Sequence changes in a nanobody designed against a ThiS family protein

The target was a ThiS family protein from Planctomycetaceae: MKIKVEYTAQVKKAAGTGAEEYDVSPGSTLQDLVKQVAESHSTALKPLLFPDSEALHPSILLFVSNEQVLWEEPLTLEPHQVVTILSPISGG

The starting nanobody (VHH), numbered sequentially along its chain, was: QVQLQESGGGSVQAGGSLKLSCAASGRTSDIFAMGWFRQAPGQDREFVATINKSGRPYYADSVKGRFTISRDNAKNTGYLQMNSLKPEDTAVYYCAAIVLVDDSLSNLEPYWGQGTQVTVSS

Predicted structure:
């Protein structure tokens, strides 16, 4: 299934684009997808998302179809959902 | 576009309480969510709590059960009630507004206040 991922602020700069589509297996979680995003951008984006490689950076907010989802709460993705990865640290 | 003014910070002993306020002005109709982040010395800024336009709150695990976020949409003001404060809660607390930037449902942009110091002594 295809999931659109959108990036904001500092995350957008690190990804080099504002949005991408990812193919994920049915039953994949938001947490699985965010890890896949990090591996796809291992030079710049991965260090912003997972600076110690164990947990999502506590400043990062995740939204699924405009509802916030906490990193600690697993969420199974559904077709046509849009995932937003927001860094509130936007250089200002 | 959006300006944020924090108030209510200060010093308390462990176990005490403080209530932070964040008044938003400017193009406040585009605010999707309001929230609080904090930054302790030598640490990165971390999520504390957010509340969306419908009033649904979200909390970091470290503050769940002790902090309560609320908003008054008529005043464009968010509040963070902090109870049972611990020395570990010592930080600069930043108000945030997450704003839809254009007509796209997925273009979110954060705006920040100047921060207010909270110090909890043992």
């Amino acid at each position: 299934m295809k999931i659109k991922v959108e990036y904001t602020a500092q995350v957008k700069k690190a990804a080099g684009t504002g949005a991408e589509e990812y193919d994920v297996s049915p039953g994949s979680t938001l947490q699985d997808l965010v890890k896949q995003v990090a591996e796809s951008h291992s030079t710049a984006l991965k260090p912003l998302l997972f600076p110690d490689s164990e947990a999502l950076h506590p400043s990062i907010l995740l939204f699924v179809s405009n509802e916030q989802v906490l990193w600690e709460e697993p969420l199974t993705l559904e077709p046509h959902q849009v995932v937003t990865i927001l860094s509130p640290i936007s250089g200002g | 576009q959006v300006q944020l003014q924090e108030s209510g910070g200060g010093s308390v002993q462990a176990g005490g309480s403080l209530k932070l306020s964040c008044a938003a002005s400017g193009r406040t109709s585009d605010i999707f969510a309001m929230g609080w982040f904090r930054q302790a010395p030598g640490q990165d800024r971390e999520f504390v709590a957010t509340i969306n336009k419908s009033g649904r709150p979200y909390y970091a695990d470290s503050v769940k059960g002790r902090f309560t976020i609320s908003r008054d949409n008529a005043k464009n003001t968010g509040y963070l009630q902090m109870n049972s404060l611990k020395p570990e809660d010592t930080a600069v607390y930043y108000c945030a507004a997450i704003v839809l930037v254009d007509d796209s449902l997925s273009n979110l942009e954060p705006y920040w206040g100047q921060g207010t110091q909270v110090t909890v002594s043992s």

All structures and binding effects were computed rather than measured, and experiments might show otherwise.

The first mutant carried I98Y in the binder's CDR3, where the isoleucine had rested against target L86. The change was predicted to hurt binding, and the starting design remained the current lead. The mutant could not be placed reliably on the target, possibly because tyrosine was too bulky for the space beside L86.

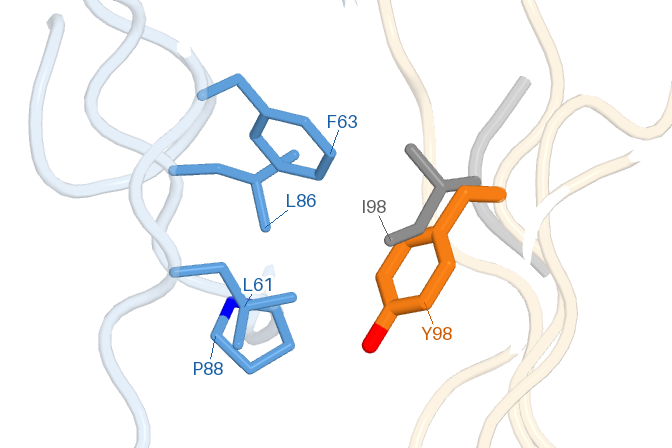
Binder change I98Y is shown with the old side chain in gray, the new one in orange, and target L61, F63, L86 and P88 in blue. Here and below, any dashes link polar atoms that lie close in one sampled model; a bond that most other predictions lack is treated as absent in the text.

D102G replaced a CDR3 aspartate that had no persistent contact with the target. Predicted affinity rose, and this mutant became the current lead. The glycine made no lasting contact either, but binder S104 gained a hydrogen bond to target E6, and binder L105 and D61 now packed against target F63 and E72, respectively. Greater backbone freedom or the loss of a negative charge may have let the loop settle closer.

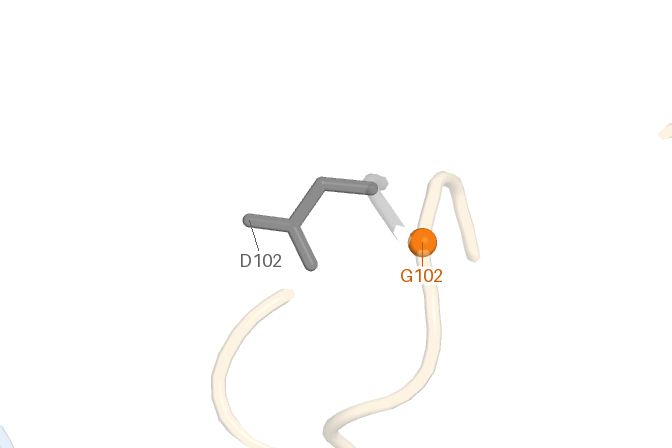
Binder change D102G is shown, with no target residue near enough to draw.

S104G/L105Y/L108R/P110R altered a stretch of CDR3. S104 had hydrogen-bonded to target E6, L105 had touched target F63, N66 and T84, and L108 and P110 had lain against target F63 and P88, respectively. Together, the changes pushed predicted binding sharply downward. No dependable complex emerged. Placing charged arginines against nonpolar residues was a plausible cause, although no change was tested alone.

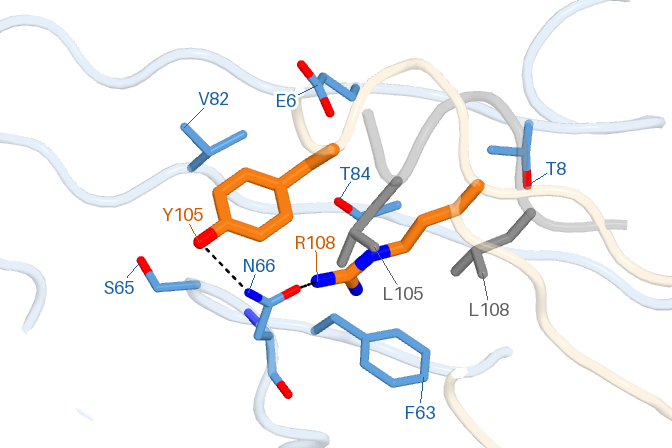
Binder changes L105Y and L108R are shown near target E6, T8, F63, N66 and T84.

N52L/Y58V/Y59W/L108F spanned CDR2 and CDR3. In CDR2, N52 and Y59 had grazed target E67 and L70, respectively, while Y58 had hydrogen-bonded to target E67 and leaned on Q68. Binder L108 had touched target F63. Relative to the current lead, modelled binding deteriorated. L52 met target E67, V58 met Q68 and L70, W59 stayed marginal, and F108 shifted to target T8 and L86. The new packing may not have repaid the lost hydrogen bond and F63 contact.

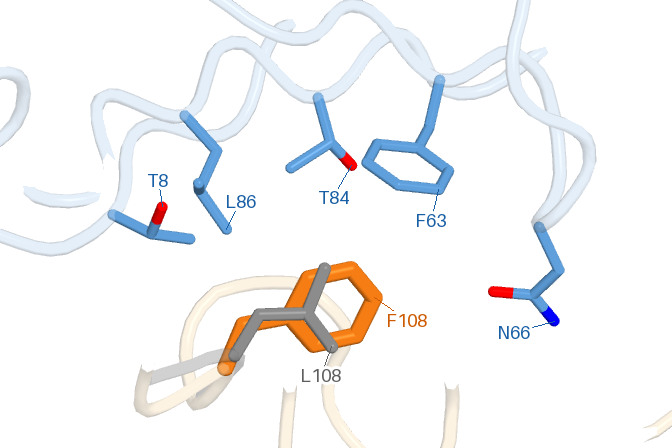
Binder change L108F is shown with target T8, F63, T84 and L86.

I98M/S106G/L108I/P110G replaced CDR3 residues that had contacted target L86, E6, F63 and P88, in that order. The combination was predicted to weaken binding. M98 moved to target F63, the G106 backbone bonded to target N66, I108 touched F63 and T84, and G110 had no stable partner. Binder S104 also lost target E6, and L105 lost F63, suggesting that the loop had rearranged, perhaps loosened by the glycines.

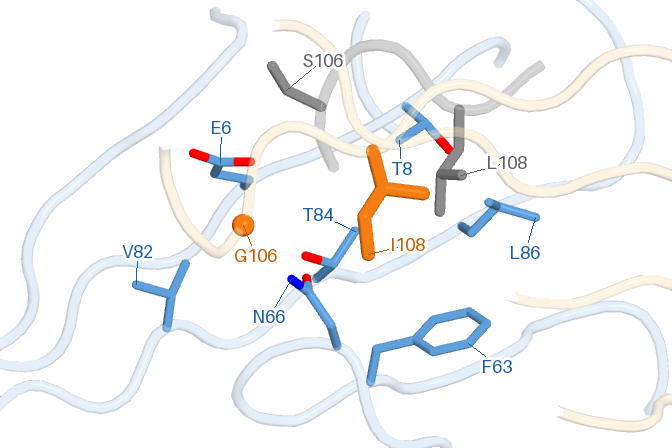
Binder changes L108I and S106G are shown with target E6, F63, N66 and T84.

F32Y added a hydroxyl to a CDR1 ring that had rested on target F63. Computed affinity fell relative to the current lead. The tyrosine kept that contact and hydrogen-bonded to the backbone of target N66, while binder L108 reached target L86. These contacts did not explain the decline.

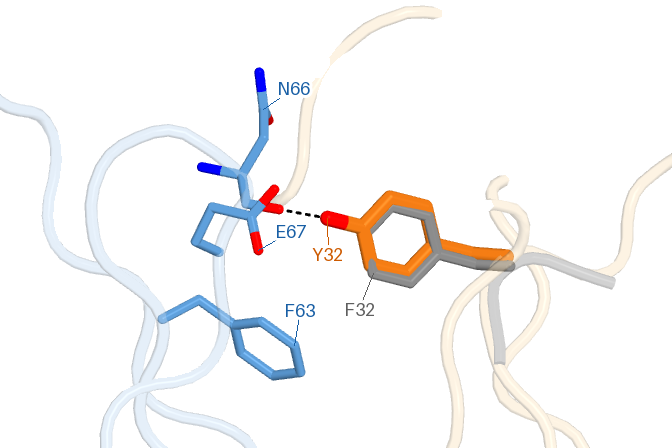
Binder change F32Y is shown beside target F63, N66 and E67.

Y58S/I98Y replaced the CDR2 tyrosine that had engaged target E67 and Q68 and the CDR3 isoleucine next to target L86. The pair drove predicted binding steeply downward, and no reliable binding arrangement was found. I98Y had already been unfavorable alone in the starting design, and removing the ring at position 58 probably added to the cost.

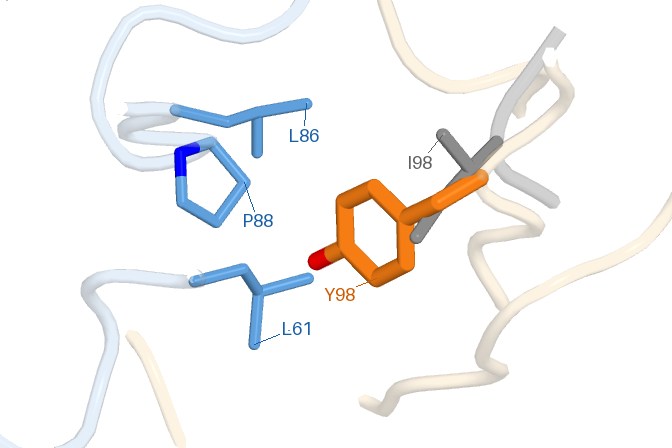
Binder change I98Y is shown with target L61, L86 and P88.

I98T put a smaller, more polar residue in place of the isoleucine that had touched target L86. Against the current lead, modelled binding deteriorated greatly, and the mutant's position on the target was uncertain. Because threonine retained isoleucine's branching, the result suggested that the site also needed its nonpolar bulk.

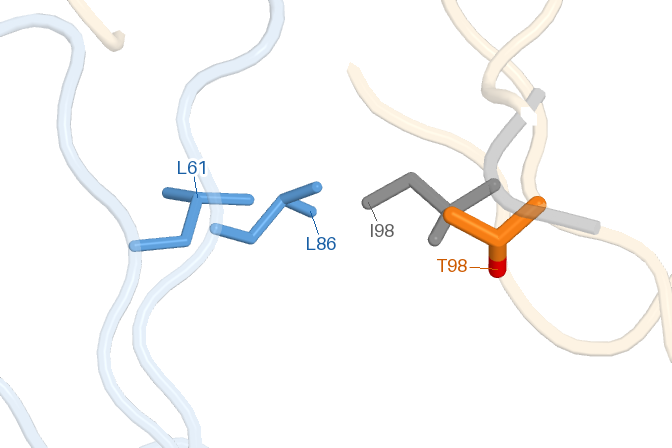
Binder change I98T is overlaid on the earlier design's pose, with target L61 and L86.

S106A/P110V changed CDR3 at S106, which had touched target E6 and formed a backbone hydrogen bond with it, and at P110, which had sat against target P88. The changes were predicted to help binding, and the mutant became the current lead. A106 still touched E6 without the hydrogen bond, while V110 kept P88 and reached target L86. Broader nonpolar packing may have been responsible, but the changes were not separated.

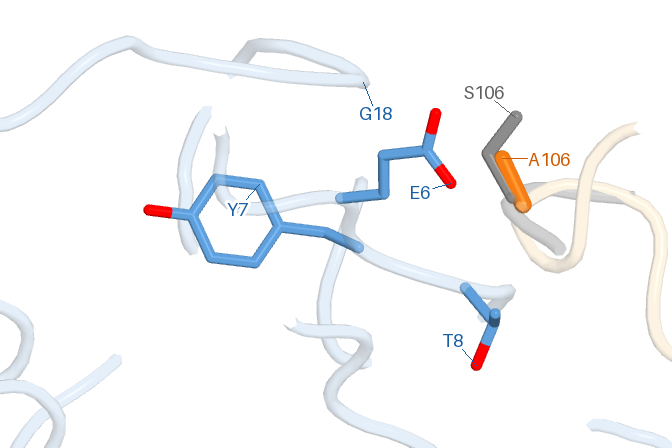
Binder change S106A is shown with target E6, Y7, T8 and G18.

A33L/Y58W/Y59L/L108S involved all three CDRs. A33 in CDR1 had lacked a stable contact, Y58 had engaged target E67 and Q68, Y59 had brushed target L70, and L108 had touched target F63. Predicted affinity rose, making this mutant the current lead. L33 now packed against F63, and W58 spread across E67, Q68 and L70 and hydrogen-bonded to the Q68 backbone. L59 and S108 made only glancing contacts, and binder V110 lost target L86. The broad tryptophan ring and the new approach to F63 plausibly outweighed the losses, although neither was isolated.

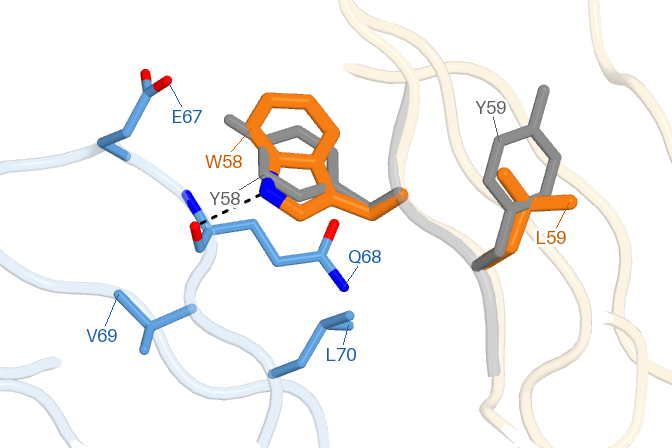
Binder changes Y58W and Y59L are shown along target E67, Q68, V69 and L70.

L33F enlarged the new CDR1 leucine that lay against target F63. This moved predicted binding downward. F33 still touched F63, and binder R56 gained packing against target E67, so the contacts offered no clear explanation. The rigid ring may have fitted less comfortably than leucine.

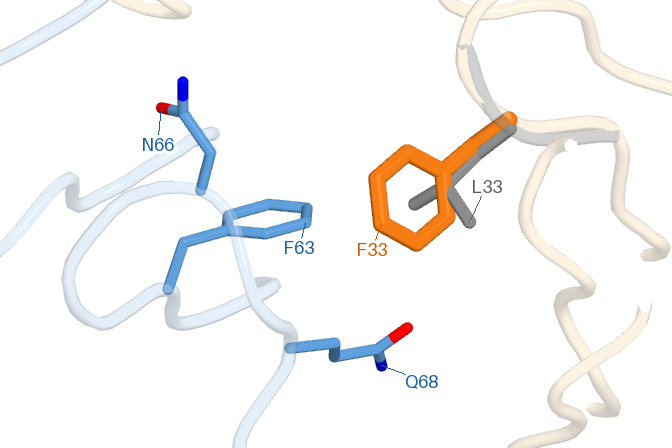
Binder change L33F is shown with target F63, N66 and Q68.

I98M/S108D replaced the CDR3 isoleucine beside target L86 and the serine that had skimmed target T8 and L86. Compared with the current lead, computed binding deteriorated markedly. M98 touched target L61, F63 and L86, D108 remained peripheral, and binder F32 lost target N66. The longer methionine may have crowded the site, or the aspartate's charge may have been poorly tolerated near L86.

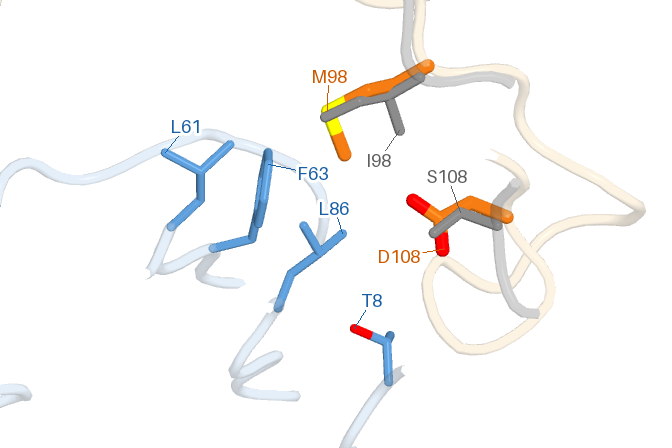
Binder changes I98M and S108D are shown with target T8, L61, F63 and L86.

N52T/I98S changed a CDR2 residue at the fringe of target E67 and the CDR3 partner of target L86. The pair was predicted to hurt binding severely, and the complex could not be modelled with confidence. As with I98T, a small polar side chain probably left L86 poorly covered, though N52T may have contributed.

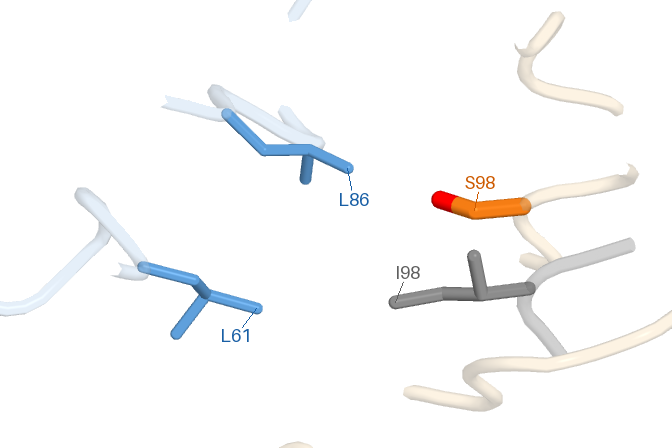
Binder change I98S is shown beside target L61 and L86.

R56K/W58Y/S104T/S108L combined changes in CDR2 and CDR3. R56 had formed a salt bridge with target E67, W58 had covered target E67, Q68 and L70, S104 had hydrogen-bonded to target E6, and S108 had grazed target T8 and L86. Expected affinity fell. K56 preserved the salt bridge, and L108 lightly touched target F63 and L86, but Y58 kept only its packing against Q68, and T104 disengaged from E6. The losses at positions 58 and 104 were the likeliest causes.

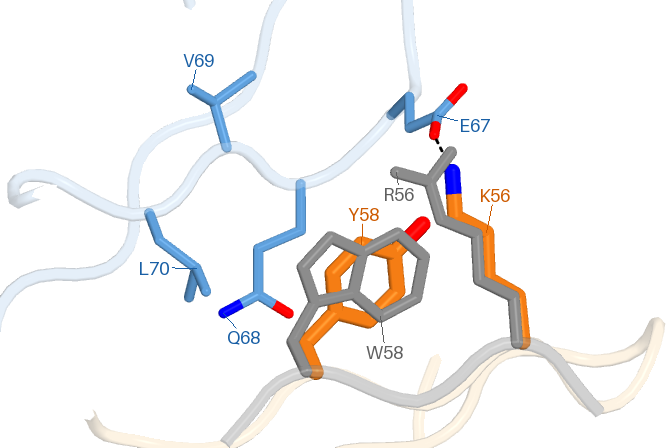
Binder changes W58Y and R56K are shown with target E67, Q68, V69 and L70.

W58F/S108R replaced the same CDR2 tryptophan, which had also bonded to the backbone of target Q68, and the CDR3 serine near target T8 and L86. The changes pushed modelled binding downward. R108 packed against T8 and L86, and F58 retained target Q68 and L70, but the hydrogen bond disappeared, as did the salt bridge from binder R56 to target E67. Phenylalanine's smaller ring and lack of a hydrogen-bond donor may have mattered, although a cost from the arginine could not be excluded.

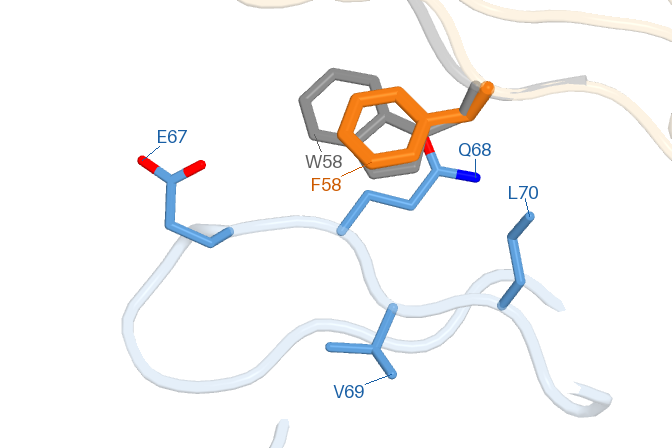
Binder change W58F is shown with target E67, Q68, V69 and L70.

L33Y exchanged the CDR1 leucine on target F63 for tyrosine. Predicted binding remained about the same, and the current lead was kept. Y33 packed against target F63 and Q68 and hydrogen-bonded to the backbones of N66 and Q68. Given the L33F result, these bonds may have offset the cost of fitting a ring there.

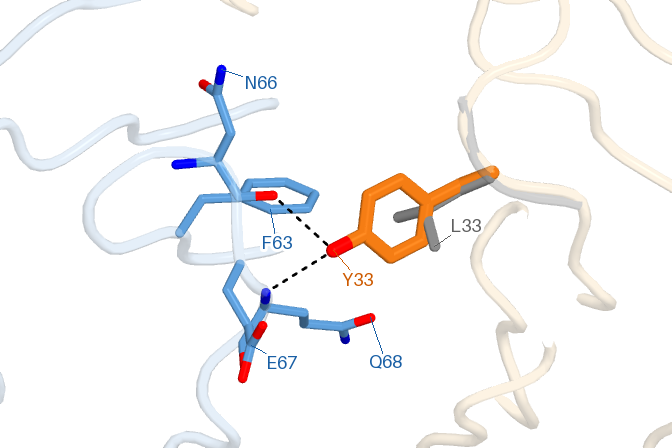
Binder change L33Y is shown with target F63, N66, E67 and Q68.

The best design overall carried A33L/Y58W/Y59L/D102G/S106A/L108S/P110V. Its interface was modelled with confidence, and it was predicted to bind far better than the starting nanobody. Its sequence was: QVQLQESGGGSVQAGGSLKLSCAASGRTSDIFLMGWFRQAPGQDREFVATINKSGRPWLADSVKGRFTISRDNAKNTGYLQMNSLKPEDTAVYYCAAIVLVGDSLANSEVYWGQGTQVTVSS

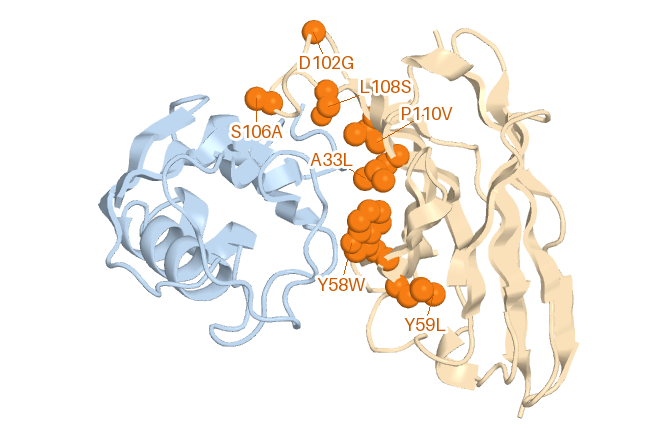
The final complex is shown with the target in pale blue, the binder in pale orange, and side chains that differ from the start as orange spheres.

Overall, the predictions favored medium-sized aliphatic side chains over the target's nonpolar surface, with binder L33 and L105 on target F63, I98 on L86, and V110 on P88. Beside this surface, they favored a broad ring with a hydrogen-bond donor, binder W58, along target E67, Q68 and L70, together with R56 paired with E67 and S104 bonded to E6. Glycine was preferred to aspartate at binder position 102, and small residues sufficed at 106 and 108, although much of the other evidence came from combined changes. The untested framework carried the rest, notably binder F37, F47 and W112 across target P58, L61, L70 and P88, and binder D44, T50 and K64 in polar contacts with target H57, Q68 and E73. The predictions argued most consistently against replacing I98, since every mutant that did so fared worse. They also disfavored F32Y and L33F and, less certainly, smaller side chains at binder position 58 and charged ones at 108 or 110.